Side-chain replacements in a minibinder against a YbaB/EbfC family protein

The target was the YbaB/EbfC DNA-binding family protein from Actinokineospora auranticolor.

Target sequence: MERQIDEWATQVRAKAETYQRLNTEMDSITGTGEAAGGDVRVTVNRAGVVTALELPEQLSGMRGPTLSGEIMRAIQRAQATLGDKVVGLMRERVPEDTASIATTADAYARQFPDVDGESDTPATPTPKPPTTTDDLDSFDANAFRTVFDNPDQF

Starting binder sequence: SRAREIYERFLRELIEKFRKYEEKFERKMEEAEEEGNENKKRELEFDYLVKKAEFNSLKDDIIEQIQ

Predicted starting complex, target first:
């Protein structure tokens, strides 16, 4: 009895450490994208925030509005590389958590769609990020249990 | 039983730790919204996805032992 509980507790702590390592490893994930024949290069972090924009020393022959469009395209391309990287890391570290992997894949696909292979349509939908309200059914000081699960799942 | 009480204690501790994380998350989201900082909001939301995954996975393990 006591040995079985100790073994289980050790497994739970190891799982928690796995998720902590996953989160740390995710912090180093970046995406890169190029446009304008490689003259524009963008780097984003795992949340799609631009952390670097590289332009050549001279940009002769390109009008400002065209350059602005190429920069935005490079950003979108950089962001579109993130989903596969994050999902791939989750599959490596927590392959059994298929629900979280699917949720994460969907969130990245909605937030950072790959516009190059789809259409000339300029509108890229900005997926609504998951909110605590949708995942928490309800919130108040006494409803904390709905965050973890609700009775309908038992 | 003694084992069930131990597992229930672990579950309560897990729930409380995640509740404290969610309070910080909500506060930071409100601050980012007031500042108009869309980059920070996105960073918080993607962090929440991973934290929720950890919480749900550990919770399911504990509940399995209680049953």
């Amino acid at each position: 009895m006591e040995r079985q509980i100790d073994e289980w507790a050790t497994q739970v702590r190891a799982k928690a450490e796995t998720y902590q390592r996953l989160n740390t490893e995710m912090d180093s994930i970046t995406g890169t994208g190029e446009a304008a024949g490689g003259d524009v290069r963008v780097t984003v972090n795992r949340a799609g925030v631009v952390t670097a924009l590289e332009l050549p020393e001279q940009l002769s022959g390109m009008r400002g509005p065209t350059l602005s469009g190429e920069i935005m395209r490079a950003i979108q391309r950089a962001q579109a590389t993130l989903g596969d990287k994050v999902v791939g890391l989750m599959r490596e570290r927590v392959p059994e958590d298929t629900a979280s992997i699917a949720t994460t894949a969907d969130a990245y696909a909605r937030q950072f769609p790959d516009v190059d292979g789809e259409s000339d349509t300029p509108a890229t939908p900005t997926p609504k990020p998951p909110t605590t309200t949708d995942d928490l059914d309800s919130f108040d000081a006494n409803a904390f249990r709905t965050v973890f699960d609700n009775p309908d799942q038992f | 039983s003694r084992a069930r009480e131990i597992y229930e204690r672990f579950l309560r501790e897990l729930i409380e730790k995640f509740r404290k994380y969610e309070e910080k998350f909500e506060r930071k989201m409100e601050e980012a919204e007031e500042e108009g900082n869309e980059n920070k909001k996105r960073e918080l939301e993607f962090d929440y996805l991973v934290k929720k995954a950890e919480f749900n996975s550990l919770k399911d393990d504990i509940i399995e032992q209680i049953q």

All structures and effects on binding described here were computed, and none has been tested by experiment.

(1) The first candidate carried valine in place of Lys17, a first-helix residue with no steady target contact. On introducing it, we saw looser predicted binding than for the starting design. Val17 packed against target Phe139, but the binder shifted and its Tyr7 left target Ile5, which may have offset the new contact.

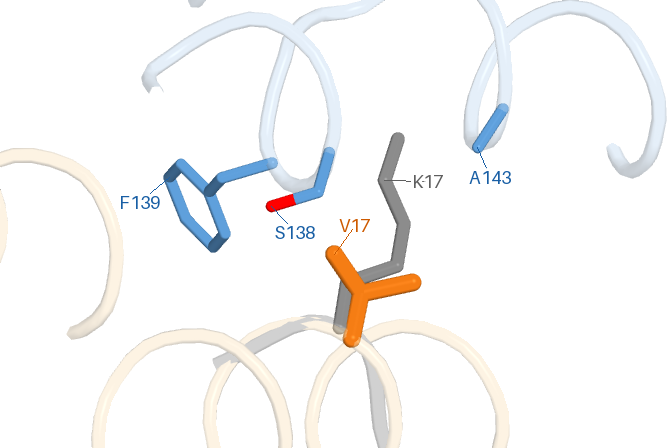
Valine in place of Lys17 near target Phe139, with the old side chain gray, the new one orange and target residues blue. In every panel, a dashed line is a polar contact in that particular model; the text goes by what most predictions agree on, which may be fewer bonds.

(2) Arginine was put in place of Glu54, which lay against target Tyr19 from the second helix. Upon this replacement, the complex was predicted to form far less readily. Arg54 kept Tyr19, reached target Leu22 and hydrogen-bonded to target Asn23, yet the binder moved and lost contacts at its positions 43, 50 and 57. The longer, positive side chain probably fitted only by displacing its neighbors.

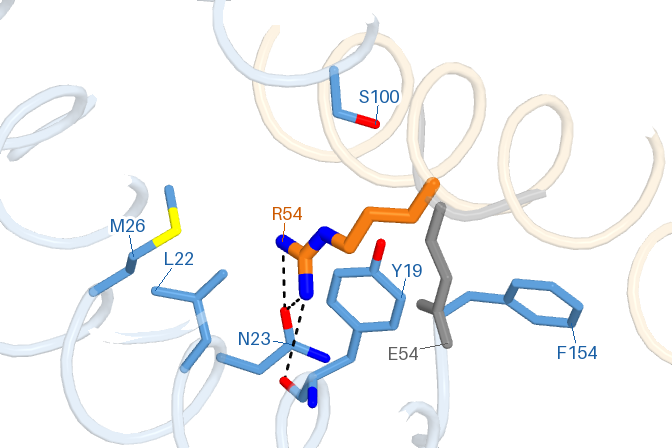
Arginine in place of Glu54, with target Tyr19, Leu22 and Asn23.

(3) This candidate had glycine in place of Glu16, lysine in place of Leu58 and phenylalanine in place of Asp61. Glu16 had no steady partner, Leu58 touched target Lys15 and Ala16, and Asp61 formed a salt bridge with Lys15. The set was a predicted loss for binding. Phe61 packed on target Trp8, Gln11, Val12 and Lys15, while Lys58 kept only Ala16. Losing the salt bridge or loosening the helix with glycine could each have contributed.

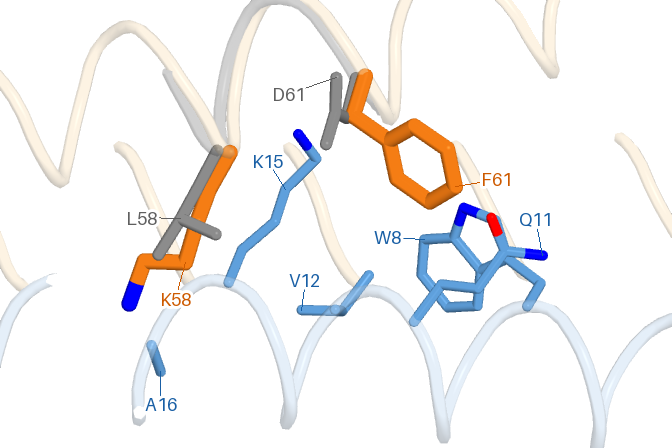
Phenylalanine in place of Asp61 and lysine in place of Leu58, with target Trp8, Val12, Lys15 and Ala16.

(4) Aspartate was tried in place of Glu54, the neighbor of target Tyr19. With it, the modeled binder gripped the target far worse than the best design so far, still the starting one. No reliable pose emerged. Since the charge was unchanged, glutamate's extra length or greater helix propensity probably mattered.

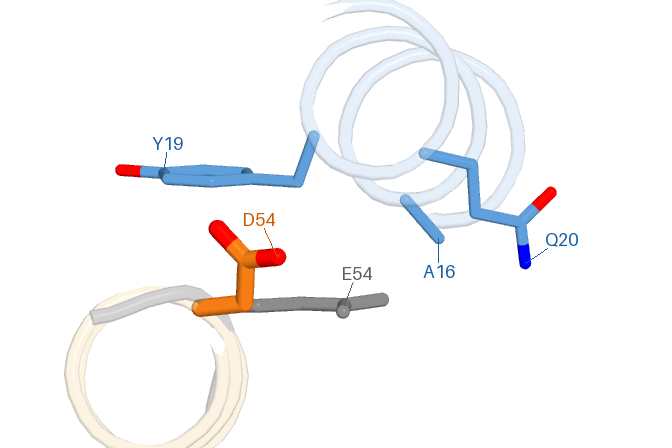
Aspartate in place of Glu54, with target Ala16, Tyr19 and Gln20.

(5) Asparagine in place of Tyr48 removed a second-helix ring that touched target Thr132. It left the binder about equally potent in predicted binding and was not kept. Asn48 found no steady partner and the pose shifted, suggesting that the ring's contact was dispensable.

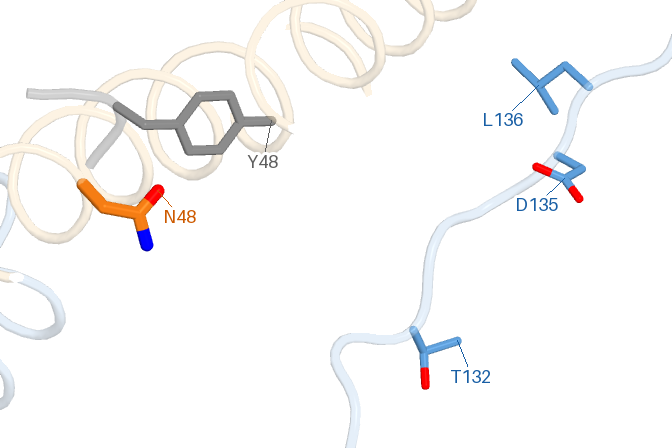
Asparagine in place of Tyr48, with target Thr132, Asp135 and Leu136.

(6) The next candidate had leucine in place of both Phe10 and Phe25, and isoleucine in place of Phe55. These rings had touched target Trp8, Thr132 and Phe148, respectively. The computed verdict was a large impairment of binding. None of the new residues held a steady contact, perhaps because smaller side chains could not reach, although no single replacement could be blamed.

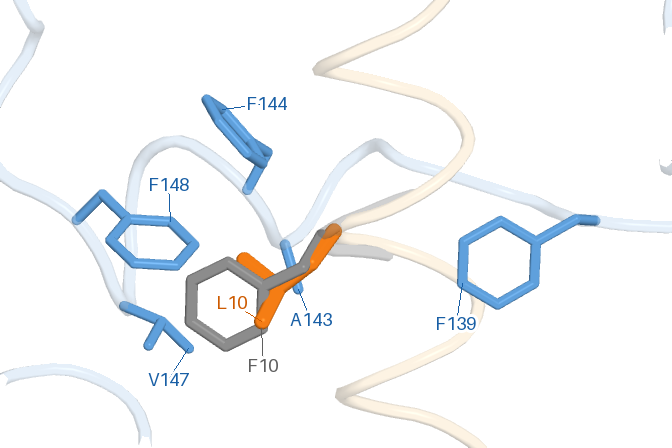
Leucine in place of Phe10, with target Phe144, Val147 and Phe148.

(7) Tyrosine went in place of Phe10, arginine in place of Glu13 and alanine in place of Ser57. Phe10 had touched target Trp8, Glu13 had no steady partner, and Ser57 had met target Tyr19 and hydrogen-bonded to target Lys15. On introducing all three, we saw tighter predicted binding, and this became the best design so far. Tyr10 kept Trp8 and added target Val147, Phe148 and Phe154, Arg13 hydrogen-bonded to the Val147 backbone, and Ala57 kept only Tyr19. In the shifted pose the first helix engaged more of the target's C-terminal region, a plausible benefit that could not be assigned to one replacement.

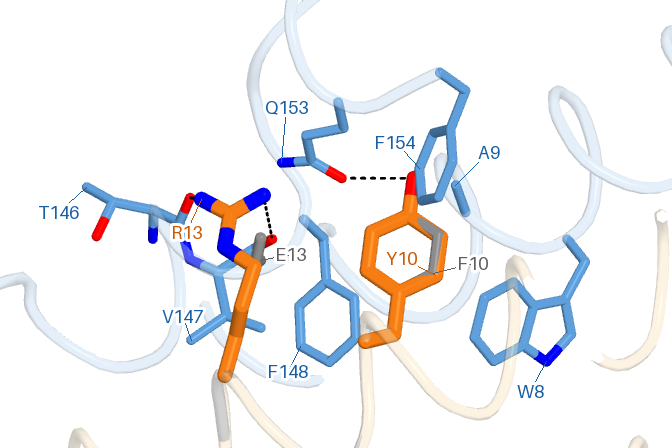
Tyrosine in place of Phe10 and arginine in place of Glu13, with target Trp8, Val147, Phe148 and Phe154.

(8) To this design were added glutamate in place of Lys28, proline in place of Leu49 and aspartate in place of Glu54. Lys28 had grazed target Asp135, Leu49 had touched target Thr104, and Glu54 had met target Tyr19 and Phe144. Upon these replacements, the complex was predicted to form far less readily, and no dependable pose was found. Asp54 had already fared badly alone, and proline probably disrupted the second helix.

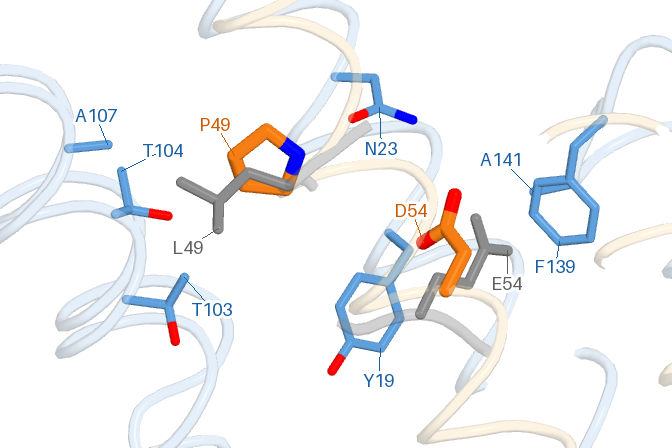
Aspartate in place of Glu54 and proline in place of Leu49, with target Tyr19, Thr104 and Ala107.

(9) This candidate had valine in place of Ile6, arginine in place of Tyr21 and valine in place of Phe55. Ile6 had touched target Ile5 and Phe154, Tyr21 target Leu136, and Phe55 target Phe144. The combination was a large predicted loss for binding. Val6 and Arg21 made no steady contacts, Val55 met target Phe139 instead, and binder Tyr10 left target Trp8 and Phe148. Reduced hydrophobic bulk probably unseated the binder.

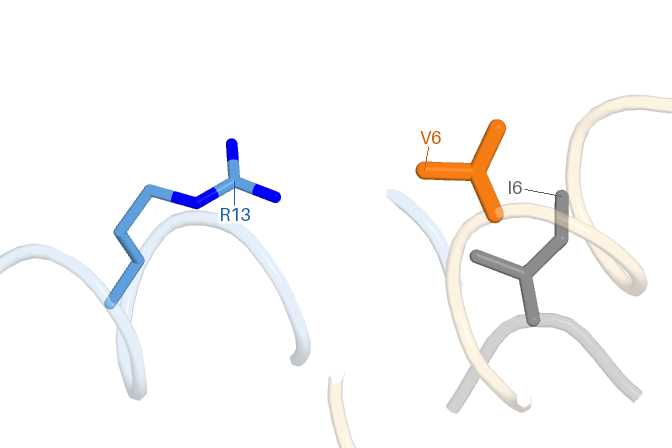
Valine in place of Ile6, with target Arg13.

(10) Aspartate was put in place of Val50, which rested on target Asn23 and Met26 from the second helix. With it, the modeled binder gripped the target better, and the replacement was carried forward in the new best design so far. Asp50 retained both contacts and formed a salt bridge with target Arg46, which binder Asp47 gave up, while binder Phe46 gained packing on that arginine. This arrangement apparently outweighed the like charge of nearby target Asp27.

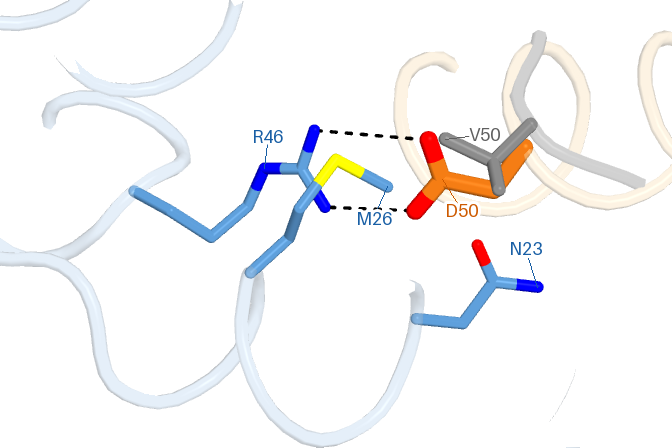
Aspartate in place of Val50, with target Asn23, Met26 and Arg46.

(11) Tyrosine in place of Glu5 altered a first-helix position lacking steady target contacts. It left the binder about as potent in predicted binding as the best design so far, and was not kept. Tyr5 packed on target Phe154, but this terminal residue may be too mobile to offer much.

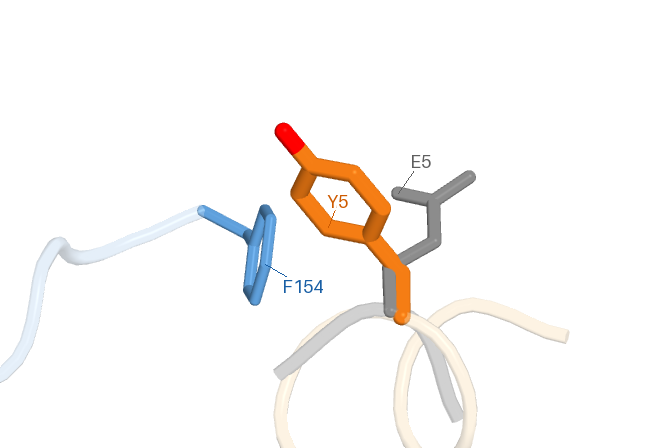
Tyrosine in place of Glu5, with target Phe154.

(12) Asparagine was tried in place of Arg9, which hydrogen-bonded to the backbone of target Asp152. The computed verdict was essentially no change in binding, so Arg9 stayed. Asn9 lost that bond, but it and binder Tyr10 gained packing on target Phe154, possibly an even exchange.

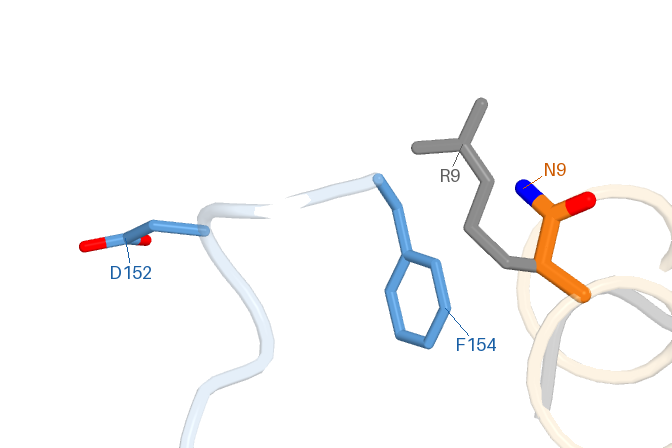
Asparagine in place of Arg9, with target Asp152 and Phe154.

(13) Arginine went in place of Ala3, which touched target Met1. On introducing it, we saw steady predicted binding, and Ala3 was retained. Arg3 also reached target Ile5, but added packing at this edge of the interface seemed to count for little.

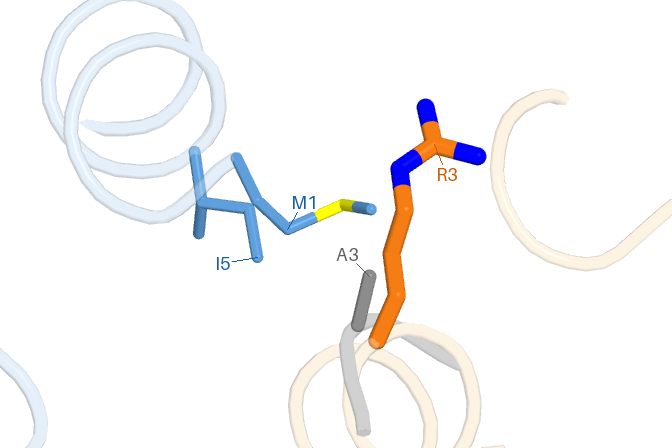
Arginine in place of Ala3, with target Met1 and Ile5.

(14) Serine was put in place of Phe46, whose ring sat among target Arg46, Ala47, Tyr108, Gln111 and Phe112. Upon this replacement, the complex was predicted to form far less readily. The binder had no trustworthy pose, probably because a small polar side chain left this largely hydrophobic pocket empty.

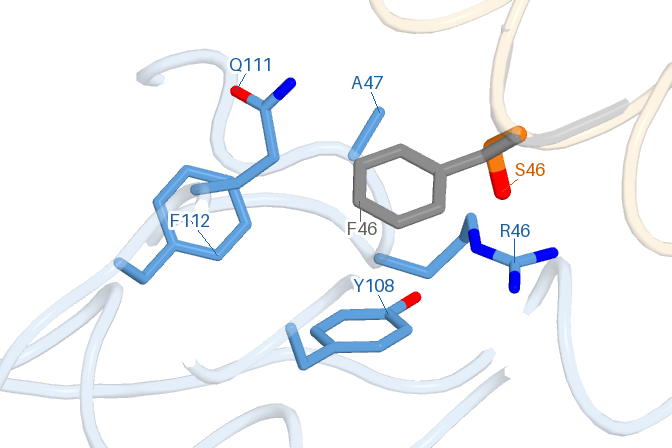
Serine in place of Phe46, with target Arg46, Ala47, Tyr108, Gln111 and Phe112.

(15) Arginine in place of Glu5 reversed the charge of a residue with no steady target partner. It was roughly binding-neutral in the prediction and was not kept. Arg5 likewise made no lasting contact, consistent with an exposed, tolerant position.

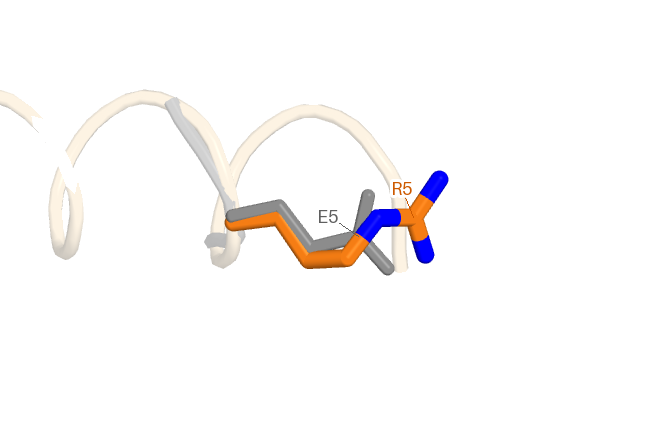
Arginine in place of Glu5, with no target residue close enough to be drawn.

(16) This candidate had methionine in place of Leu14, glutamate in place of Tyr21 and tryptophan in place of Phe46. Leu14 had touched target Phe144 and Val147, Tyr21 target Leu136 and Phe139, and Phe46 the pocket by target Tyr108. With these replacements, the binder was predicted to grip the target far worse, and no reliable pose emerged. Tryptophan may have crowded the pocket, or glutamate may have suited its hydrophobic neighbors poorly, but the effects were not separated.

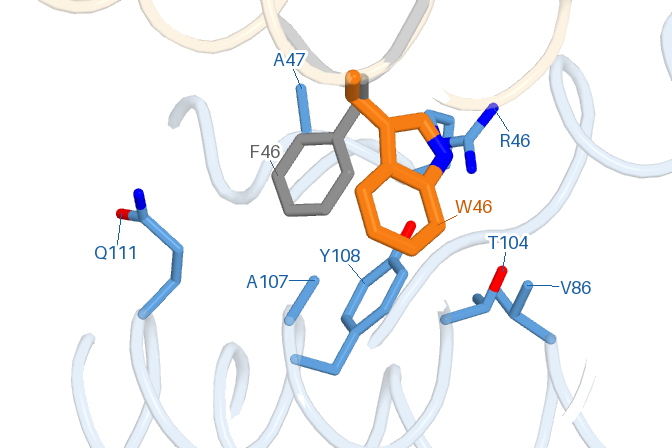
Tryptophan in place of Phe46, with target Arg46, Ala47, Tyr108 and Gln111.

(17) Glutamate went in place of Asn39, which touched target Val49 near the start of the second helix. It rendered the binder far less potent in predicted binding, with no dependable pose. A charge beside valine may have been unfavorable, but that lone contact did not explain so large an effect.

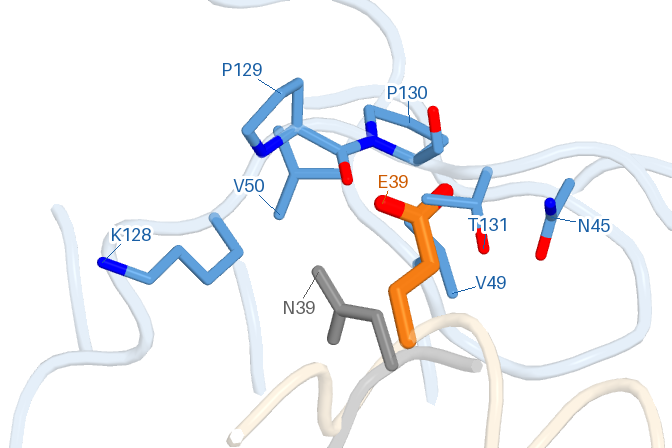
Glutamate in place of Asn39, with target Asn45 and Val49.

(18) Glutamine was put in place of Glu5, tyrosine in place of Phe46 and lysine in place of Glu54. Glu5 had no steady partner, Phe46 filled the pocket by target Tyr108, and Glu54 met target Tyr19 and Phe144. The computed verdict was a large impairment of binding, without a reliable pose. Position 5 had tolerated other replacements, so Tyr46, Lys54 or both were the likelier causes.

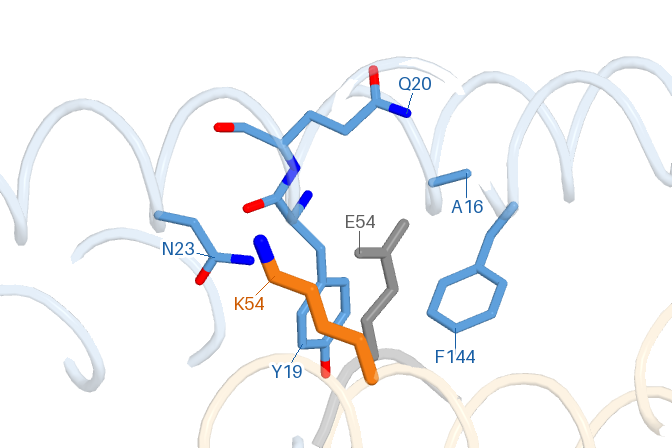
Lysine in place of Glu54, with target Tyr19, Asn23 and Phe144.

The best design overall was candidate 10, which differed from the start by Tyr10, Arg13, Asp50 and Ala57. It was predicted to bind far better than the starting design, with a confidently modeled interface.

Final binder sequence: SRAREIYERYLRRLIEKFRKYEEKFERKMEEAEEEGNENKKRELEFDYLDKKAEFNALKDDIIEQIQ

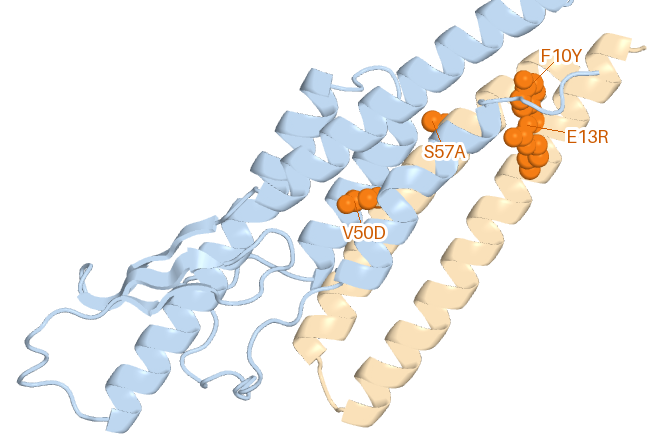
The whole final complex, with the target pale blue, the binder pale orange and side chains differing from the start as orange spheres.

On the binder's second helix, the predictions favored phenylalanine at position 46, in the pocket by target Tyr108 and Phe112, aspartate at 50 beside target Arg46, glutamate at 54 against target Tyr19, and asparagine at 39 by target Val49. With less certainty, since the evidence came from combined replacements, they favored Tyr10, Arg13 and Ala57 together, bulky hydrophobic residues at 6, 14, 21, 55 and 58 against the target's nonpolar surfaces, and Asp61 paired with target Lys15. Binder positions 3, 5, 9 and 48 tolerated the replacements tried, without benefit. The predictions argued against serine at 46, shorter or positive side chains at 54, glutamate at 39 and valine at 17, and more tentatively against larger rings at 46, trimming several hydrophobic residues at once, or placing glycine or proline within the helices.